Q: The target is a DUF3168 domain-containing protein from Streptomyces, possibly a single domain of it: MPYPSTELVATAWLQQVPDMQADVGTELPKDPTTWPDGFVQVMTVGGTPGIHLPMRRPVVQVDCWAATPGSPEPPWGLASHLGALILAATYTAGQRLTELPDLFGTVRVQSAYAVSEPRRIPSDEARFARVQFDLQLHWSAA

The starting minibinder is: SELLRLLKKILANKEARKAFLEMVKKIEEFKEVVRKFKEGDEEELKKAFNEMNDAFNAAKRVVAKHFSSEDVTTFTKLYFALLQ

The predicted pose of the binder on its target:
């Protein structure tokens, strides 16, 4: 059985954020009509391995993307909303069990918090809104 | 149960049924890749995960199009139940 990747765990956690309507994934599709409710992109950027077994403490970069096809105006409201949903979920992370299926054994996210405040990031595509922050996860596989 | 009620709604809607069955196919393919996993298969595992994830995102959009936001929440629970 493979050990679950940080991106798999982070994707699963983000997909279970209350009211998450956006797509969650690792690669933003080029065509924004394929993600009309936004796209939450996750990428592993670091973290500290557990000193006391078997806790993983990765840091992931979260990008909340939004676009309105046919409009030159980036929809910052939707991108900011996605960031706010995720941030709100971190306030209750210790009360919210996130399990991956028995394929990997029991994986539990113990806590999550934003390492940085969500902020607007200019993108190569001026019509896309991008709100970014770093998310610290603490999880273990039992 | 809420999962069974949602499943009935999905199967009764042609577009939702199609997206759901494609998602189930990708779940089974991912499970097979995990079950057979050997050192050196990391790219195959990543590809299978991404394909499953793409199929889930696509099916979730169809559920959101035809049903309620509560149904989308239930659909996410259904997806993780099928991953078992």
């Amino acid at each position: 059985m493979p050990y679950p990747s940080t991106e798999l765990v982070a994707t699963a956690w983000l997909q279970q954020v209350p009211d998450m309507q956006a797509d969650v994934g690792t690669e933003l599709p080029k065509d924004p009509t394929t993600w009309p409710d936004g796209f939450v992109q996750v990428m592993t950027v670091g973290g500290t391995p557990g000193i006391h077994l078997p806790m993983r403490r990765p840091v992931v970069q979260v990008d909340c993307w939004a676009a309105t096809p046919g409009s030159p105006e980036p929809p910052w409201g939707l991108a900011s909303h996605l960031g706010a949903l995720i941030l709100a979920a971190t306030y209750t992370a210790g009360q919210r069990l996130t399990e991956l299926p028995d394929l990997f054994g029991t994986v539990r996210v113990q806590s999550a918090y934003a390492v940085s405040e969500p902020r607007r990031i200019p993108s190569d595509e001026a019509r896309f809104a991008r709100v970014q922050f770093d998310l610290q996860l603490h999880w273990s596989a039992a | 149960s809420e999962l069974l009620r949602l499943l009935k709604k999905i199967l009764a809607n042609k577009e939702a049924r199609k997206a759901f069955l494609e998602m189930v196919k990708k779940i089974e393919e991912f499970k097979e890749v995990v079950r057979k996993f050997k050192e050196g298969d990391e790219e195959e595992l990543k590809k299978a995960f991404n394909e499953m994830n793409d199929a889930f995102n696509a099916a979730k959009r169809v559920v959101a199009k035809h049903f309620s936001s509560e149904d989308v929440t239930t659909f996410t629970k259904l997806y993780f139940a099928l991953l078992q």

A: All the structures and binding effects described here are computed predictions, not laboratory measurements.

Q: What happens when the binder's Asn57 goes to Ser and Thr76 to Asn?

A: The mutant ranks far worse than the start. Asn57, in helix 3, lies against the target's Asp23 and hydrogen-bonds to its Val24 backbone, while Thr76, in helix 4, only grazes its Gln15 and Gln16. Serine may be too short to keep that bond, but the mutant cannot be placed reliably, and either mutation could be responsible.

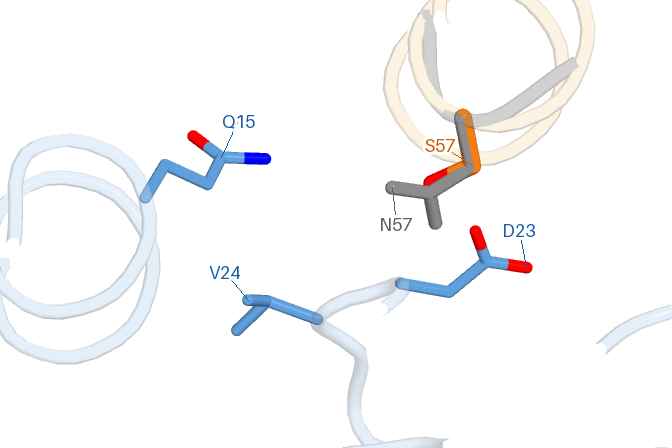
Asn57 to Ser, overlaid on the earlier pose, with the old side chain gray, the new one orange and target Gln15, Asp23 and Val24 blue. Each close-up shows one of several predicted models, with close polar atoms joined by dashes; a bond that most other predictions lack is treated as absent in the text.

Q: What about Phe49 to Trp with Ser69 to Leu?

A: The ranking hardly moves, so the start remains the running best. In helix 3, tryptophan covers the target's Leu8 and Thr11 as phenylalanine does. In helix 4, leucine rests on the target's Gln21, which serine only brushes, without evident benefit.

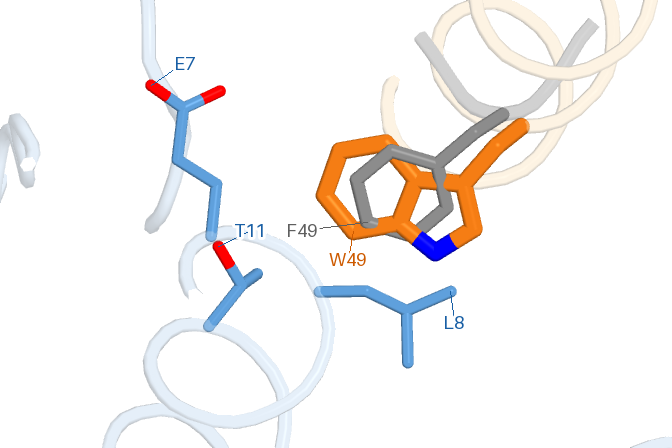
Phe49 to Trp beside target Glu7, Leu8 and Thr11.

Q: And Phe56 to Lys with Arg61 to Ser, both in helix 3?

A: This pair is predicted to bind far more weakly. Phe56 leans on the target's Gln15. Arg61 forms a salt bridge with the target's Asp23, hydrogen-bonds to its Thr34 backbone and touches its Pro36. No dependable pose emerges, so losing the ring, the salt bridge or both is only a likely cause.

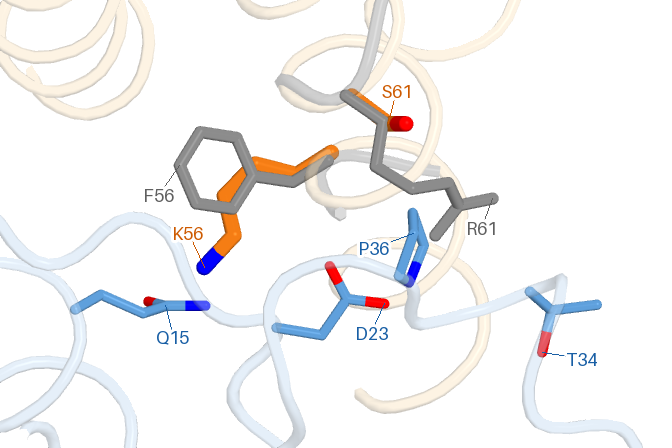
Arg61 to Ser and Phe56 to Lys, overlaid on the earlier pose, with target Gln15, Asp23, Thr34 and Pro36.

Q: How does Phe49 to Tyr fare with Gln84 to Leu?

A: It ranks worse. Tyrosine keeps the target's Leu8 but loses its Thr11. At the binder's tail, leucine gives up glutamine's contact with the target's Pro101 and merely skims its Glu99. The binder's Phe30 and Lys31 also lose the target's Phe104 and Leu103, respectively, so thinner packing overall may be the cost.

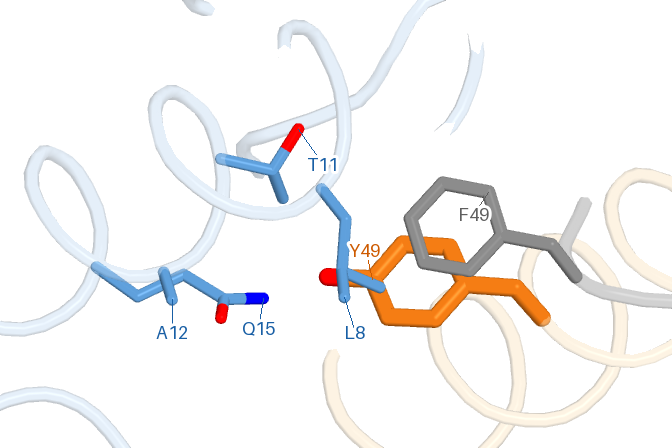
Phe49 to Tyr with target Leu8, Thr11, Ala12 and Gln15.

Q: What do Val62 to Ala and Thr76 to Val do?

A: They rank better, and both enter the running best. The contacts do not explain it. Position 62, in helix 3, has no lasting contact with the target either way, and Val76 grazes the target's Gln15 and Gln16 just as threonine does.

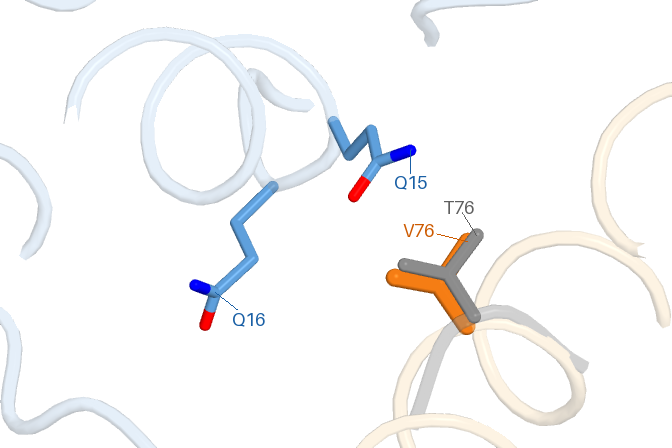
Thr76 to Val near target Gln15 and Gln16.

Q: What about Asn53 to Gly with Arg61 to Met?

A: Predicted binding is far weaker, with no trustworthy pose. Asn53, in helix 3, hydrogen-bonds to the target's Gln15 and its Val24 backbone. Glycine has no side chain for that and tends to loosen helices, while uncharged methionine cannot replace arginine's salt bridge. Either loss could matter.

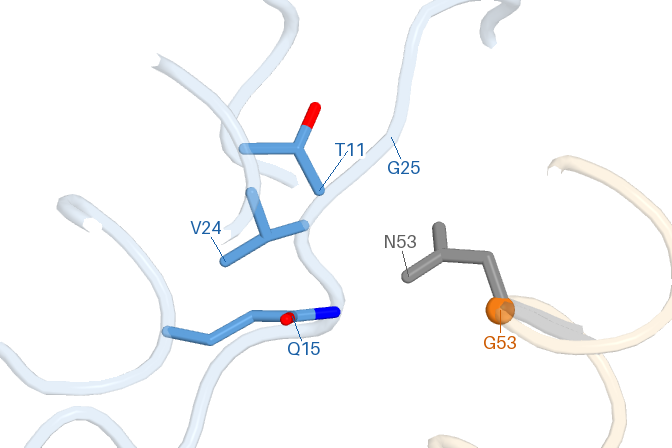
Asn53 to Gly, overlaid on the earlier pose, with target Thr11, Gln15, Val24 and Gly25.

Q: And Thr73 to Asn alone?

A: This mutant is predicted to bind more tightly and becomes the running best. Thr73, in helix 4, has no consistent partner, whereas asparagine hydrogen-bonds to both the backbone and side chain of the target's Asp19. Its amide reaches farther than threonine's hydroxyl, which probably lets it anchor this target loop.

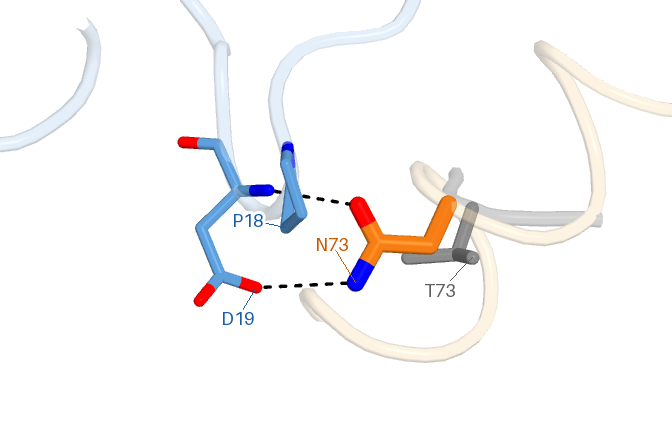
Thr73 to Asn beside target Pro18 and Asp19.

Q: How about Ser69 to His with Leu83 to Phe?

A: It ranks about the same and is not kept. Histidine settles against the target's Gln21. Phenylalanine, at the end of helix 4, retains the target's Pro101 and adds its Asp102. The binder's Asn57 and Lys60 also gain hydrogen bonds to the target's Gln15, so extra contacts need not improve a design.

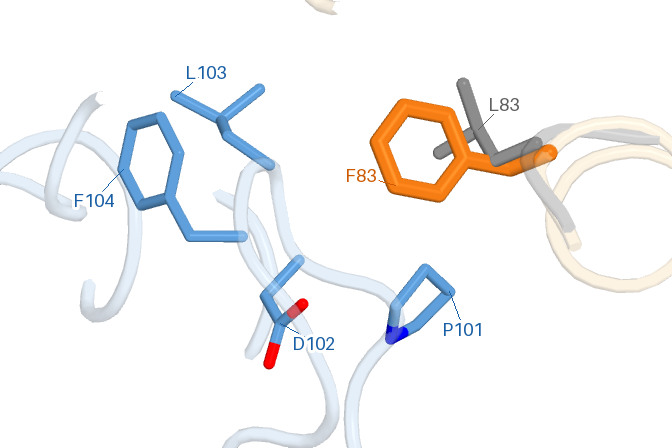
Leu83 to Phe with target Pro101, Asp102, Leu103 and Phe104.

Q: What does Phe49 to Ile do?

A: Predicted binding is essentially unchanged, and Phe49 stays. Isoleucine holds the target's Leu8 but not its Thr11, while the binder's Phe30 and Gln84 pick up the target's Pro101 and Leu100 backbone, respectively. A ring seems dispensable here, and losing Thr11 is unlikely by itself to explain the earlier tyrosine mutant.

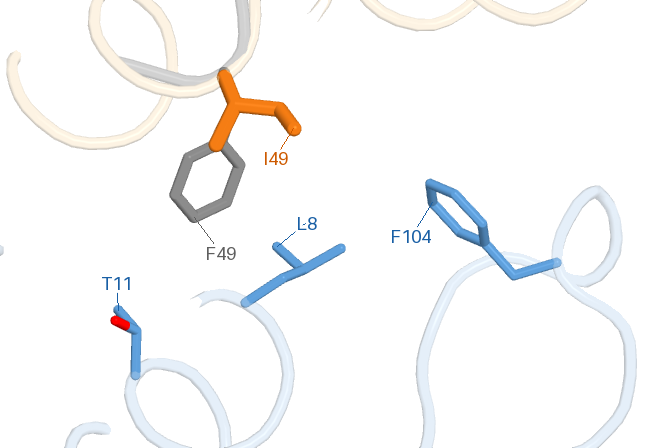
Phe49 to Ile near target Leu8, Thr11 and Phe104.

Q: And Ala64 to Arg with Ser69 to Pro?

A: The pair ranks better and joins the running best. Alanine, in helix 3, scarcely reaches the target's Gln21, whereas arginine lies along it and hydrogen-bonds to it. Proline only brushes that residue. The binder's Asn57 and Lys60 also gain bonds to the target's Gln15. Arginine's reach is a plausible explanation, but the two mutations are not separated.

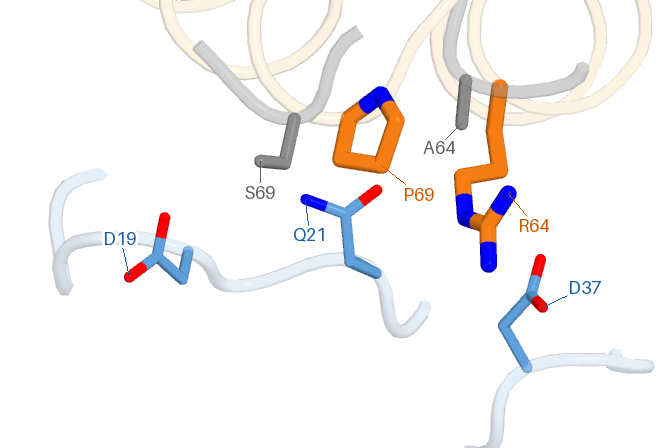
Ala64 to Arg and Ser69 to Pro with target Asp19, Gln21 and Asp37.

Q: What comes of Asn57 to Leu with Leu83 to Gln?

A: It ranks far worse, and its placement is uncertain. Leucine's side chain cannot reproduce Asn57's hydrogen bonds to the target's Gln15 and Val24 backbone, and glutamine puts a polar group where Leu83 meets the target's Pro101. Both mutants lacking Asn57 fall sharply, which suggests it matters, though each carries another mutation.

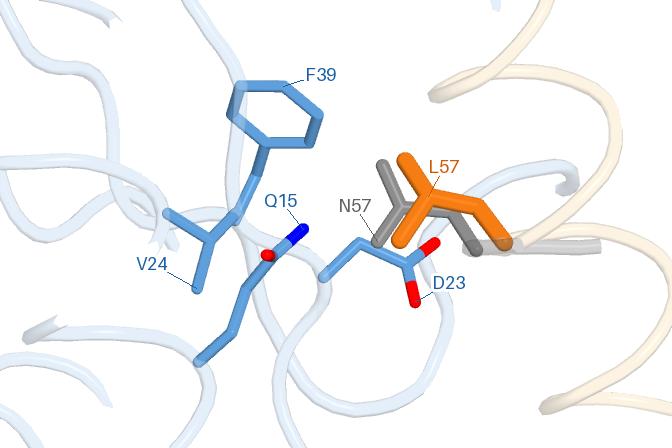
Asn57 to Leu with target Gln15, Asp23, Val24 and Phe39.

Q: How about Lys31 to Glu with Asn50 to Tyr?

A: They come out level with the running best, and neither is kept. In helix 3, Asn50 just skims the target's Thr26, while tyrosine presses on that residue and the target's Leu8 and hydrogen-bonds to its Glu7. However, Glu31, in helix 2, loses the target's Leu103, and the binder's Gln84 leaves the target's Pro101. Gains and losses may cancel.

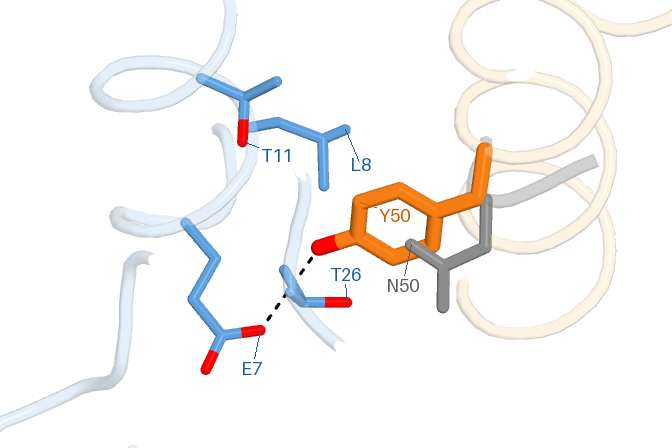
Asn50 to Tyr among target Glu7, Leu8, Thr11 and Thr26.

Q: And Pro69 to Gln?

A: There is no clear change in rank, so proline stays. Glutamine makes fuller contact with the target's Gln21 and reaches its Asp19, but the binder's Arg64 loses its bond to Gln21, and its Val72 no longer touches that residue. These side chains may be competing for one partner.

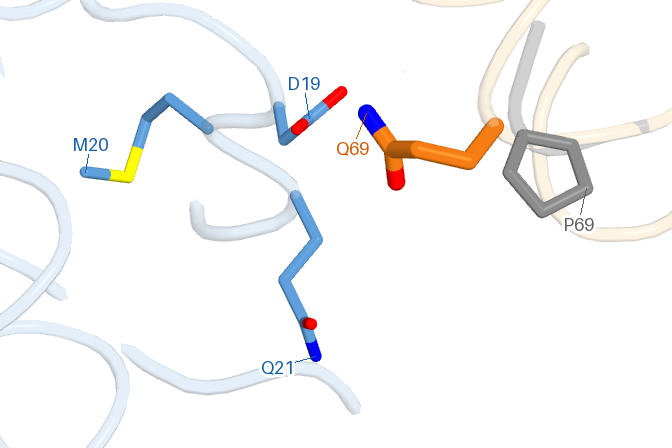
Pro69 to Gln beside target Asp19, Met20 and Gln21.

Q: What does Lys60 to Arg, in helix 3, do?

A: It is predicted to bind more weakly. Both side chains hydrogen-bond to the target's backbone at Met20 and Ala22, but only lysine also bonds to its Gln15. The binder's Asn57 and Arg64 lose their bonds to the target's Gln15 and Gln21, respectively. The charge is the same, so arginine's broader tip probably disturbs this network.

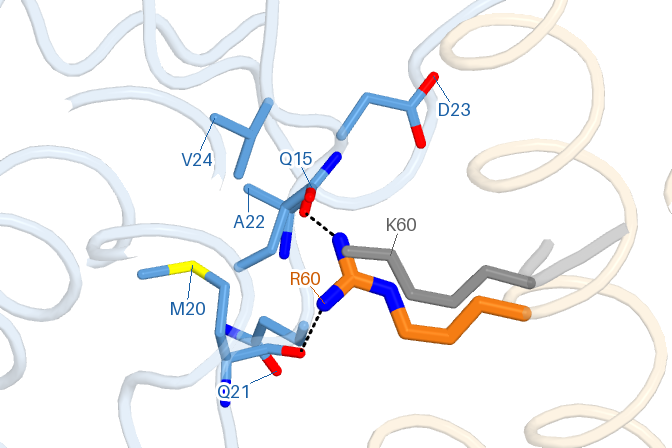
Lys60 to Arg with target Gln15 and Met20 through Val24.

Q: What about Phe37 to Leu with Arg61 to Ile?

A: This mutant ranks far worse. Leu37, in a loop, still meets the target's Pro2. Ile61 keeps touching the target's Asp23 and Pro36 but lacks the salt bridge and the bond to its Thr34 backbone. The binder's Asn57 and Lys60 also stop bonding to the target's Gln15. Lost polar contacts seem the likelier cause, although Leu37 may contribute.

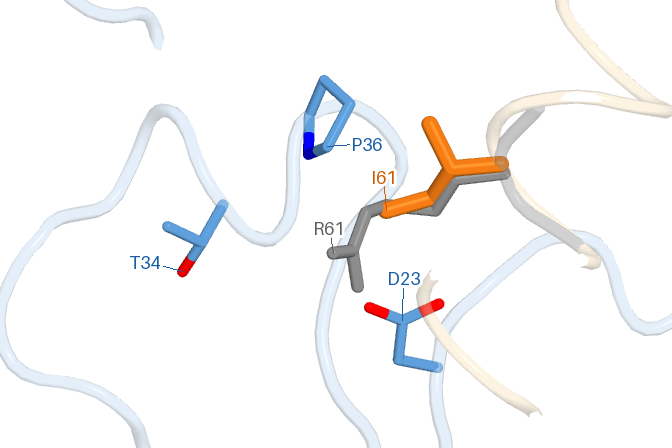
Arg61 to Ile beside target Asp23, Thr34 and Pro36.

Q: How does Phe80 to Met fare?

A: It roughly ties with the running best, which keeps Phe80. From helix 4, methionine still covers the target's Ala12, Gln16 and Pro101, losing only its Gln15. A flexible nonpolar chain apparently serves about as well as the ring.

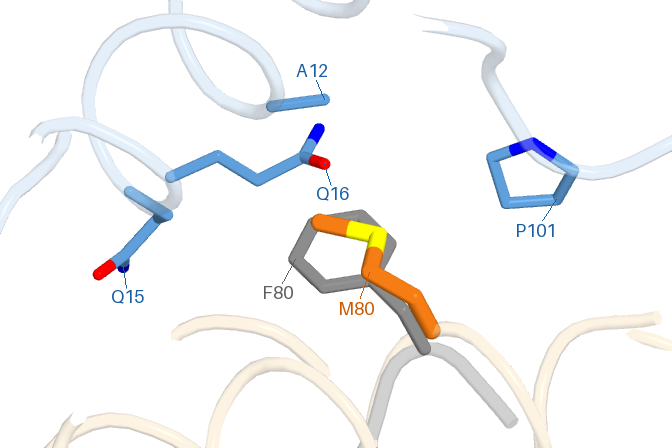
Phe80 to Met with target Ala12, Gln15, Gln16 and Pro101.

Q: And Val34 to Ile with Asn57 to Tyr?

A: Binding is predicted to be far weaker. In helix 2, position 34 shifts from the target's Pro2 to its Leu103 and Phe104. Tyrosine keeps asparagine's hydrogen-bond partners and adds packing, yet the binder's Phe30, Lys60 and Arg61 lose contacts with the target's Leu103, Gln15 and Asp23, respectively. Extra bulk at either site may displace neighbours.

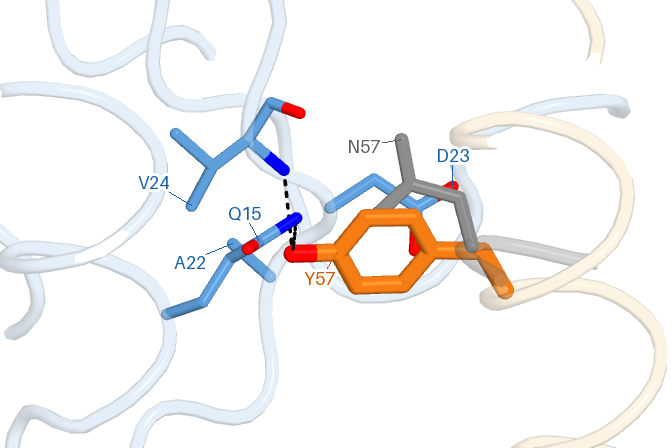
Asn57 to Tyr among target Gln15, Ala22, Asp23 and Val24.

Q: What happens with Phe56 to Tyr?

A: It ranks far worse. The ring still rests on the target's Gln15, but the binder's Asn57 and Lys60 lose their bonds to that residue, and its Arg61 no longer sits snugly against the target's Asp23. The only addition is a hydroxyl, which presumably cannot be accommodated without unsettling the surrounding network.

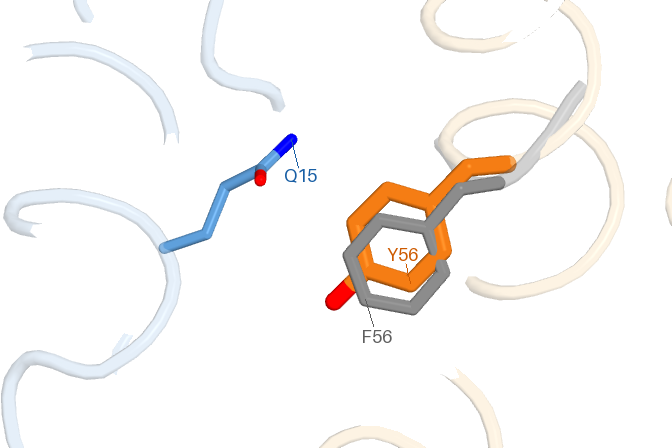
Phe56 to Tyr beside target Gln15.

Q: How about Arg64 to Gln with Val76 to Gln?

A: The pair ranks worse. Gln64 still bonds to the target's Gln21, adds a bond to its backbone and touches the target's Asp37. Gln76 hydrogen-bonds to the target's backbone at Gln15 and Val17, where valine makes only glancing contact nearby. These added contacts leave the drop unexplained.

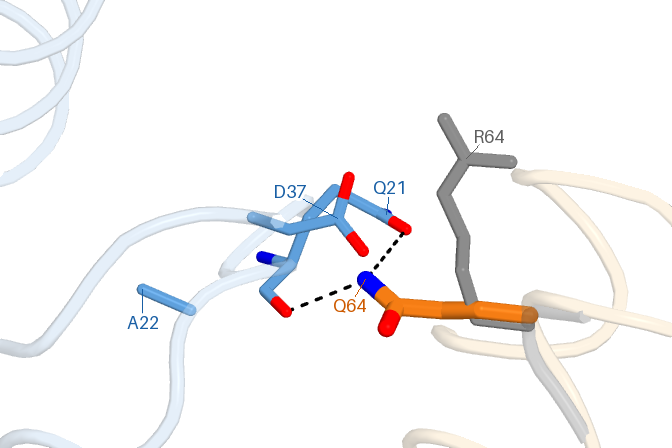
Arg64 to Gln with target Gln21, Ala22 and Asp37.

Q: Which design is best overall?

A: It carries Val62 to Ala, Ala64 to Arg, Ser69 to Pro, Thr73 to Asn and Thr76 to Val. It ranks far better than the start, and its interface is predicted with confidence. Its sequence is: SELLRLLKKILANKEARKAFLEMVKKIEEFKEVVRKFKEGDEEELKKAFNEMNDAFNAAKRAVRKHFSPEDVNTFVKLYFALLQ

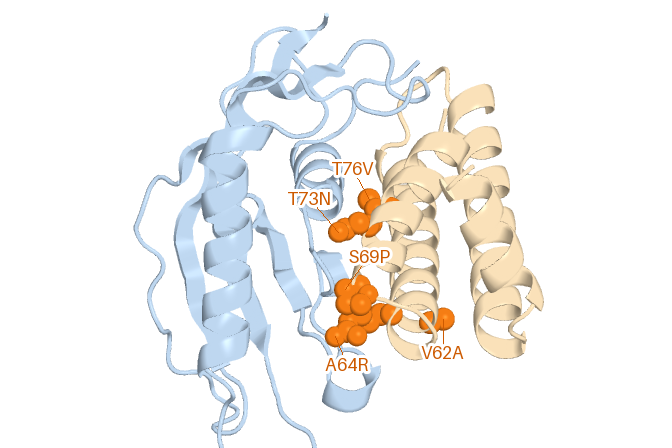
The whole final complex, with the target pale blue, the binder pale orange and side chains that differ from the start as orange spheres.

Q: What does this target want from a binder?

A: The predictions favor a closely fitted polar network along binder helix 3. Asn53 and Asn57 offer small amides to the target's Gln15 and Val24 backbone. Lys60 links the target's Gln15 to its Met20 and Ala22 backbone, Arg61 pairs with its Asp23, and Phe56 lays a plain ring on its Gln15. Beside this core, they favor Asn73 bonding to the target's Asp19. Arg64, reaching the target's Gln21, is favored together with Pro69, as is Ala62 with Val76.

Nonpolar side chains complete the interface. Phe30, Val34, Phe37, Leu45 and Leu83 cover the target's loops around Pro2 and Pro101 to Phe104. Positions 49 and 80 meet the target's helix around Leu8 and Ala12, and tolerate isoleucine and methionine, respectively.

The predictions argue against tyrosine at 56 and arginine at 60, conservative as both look. They also disfavor replacing Asn53, Asn57 or Arg61, though that evidence comes from paired mutations. Added contacts alone do not ensure a better rank, especially when the bonds around the target's Gln15 are lost.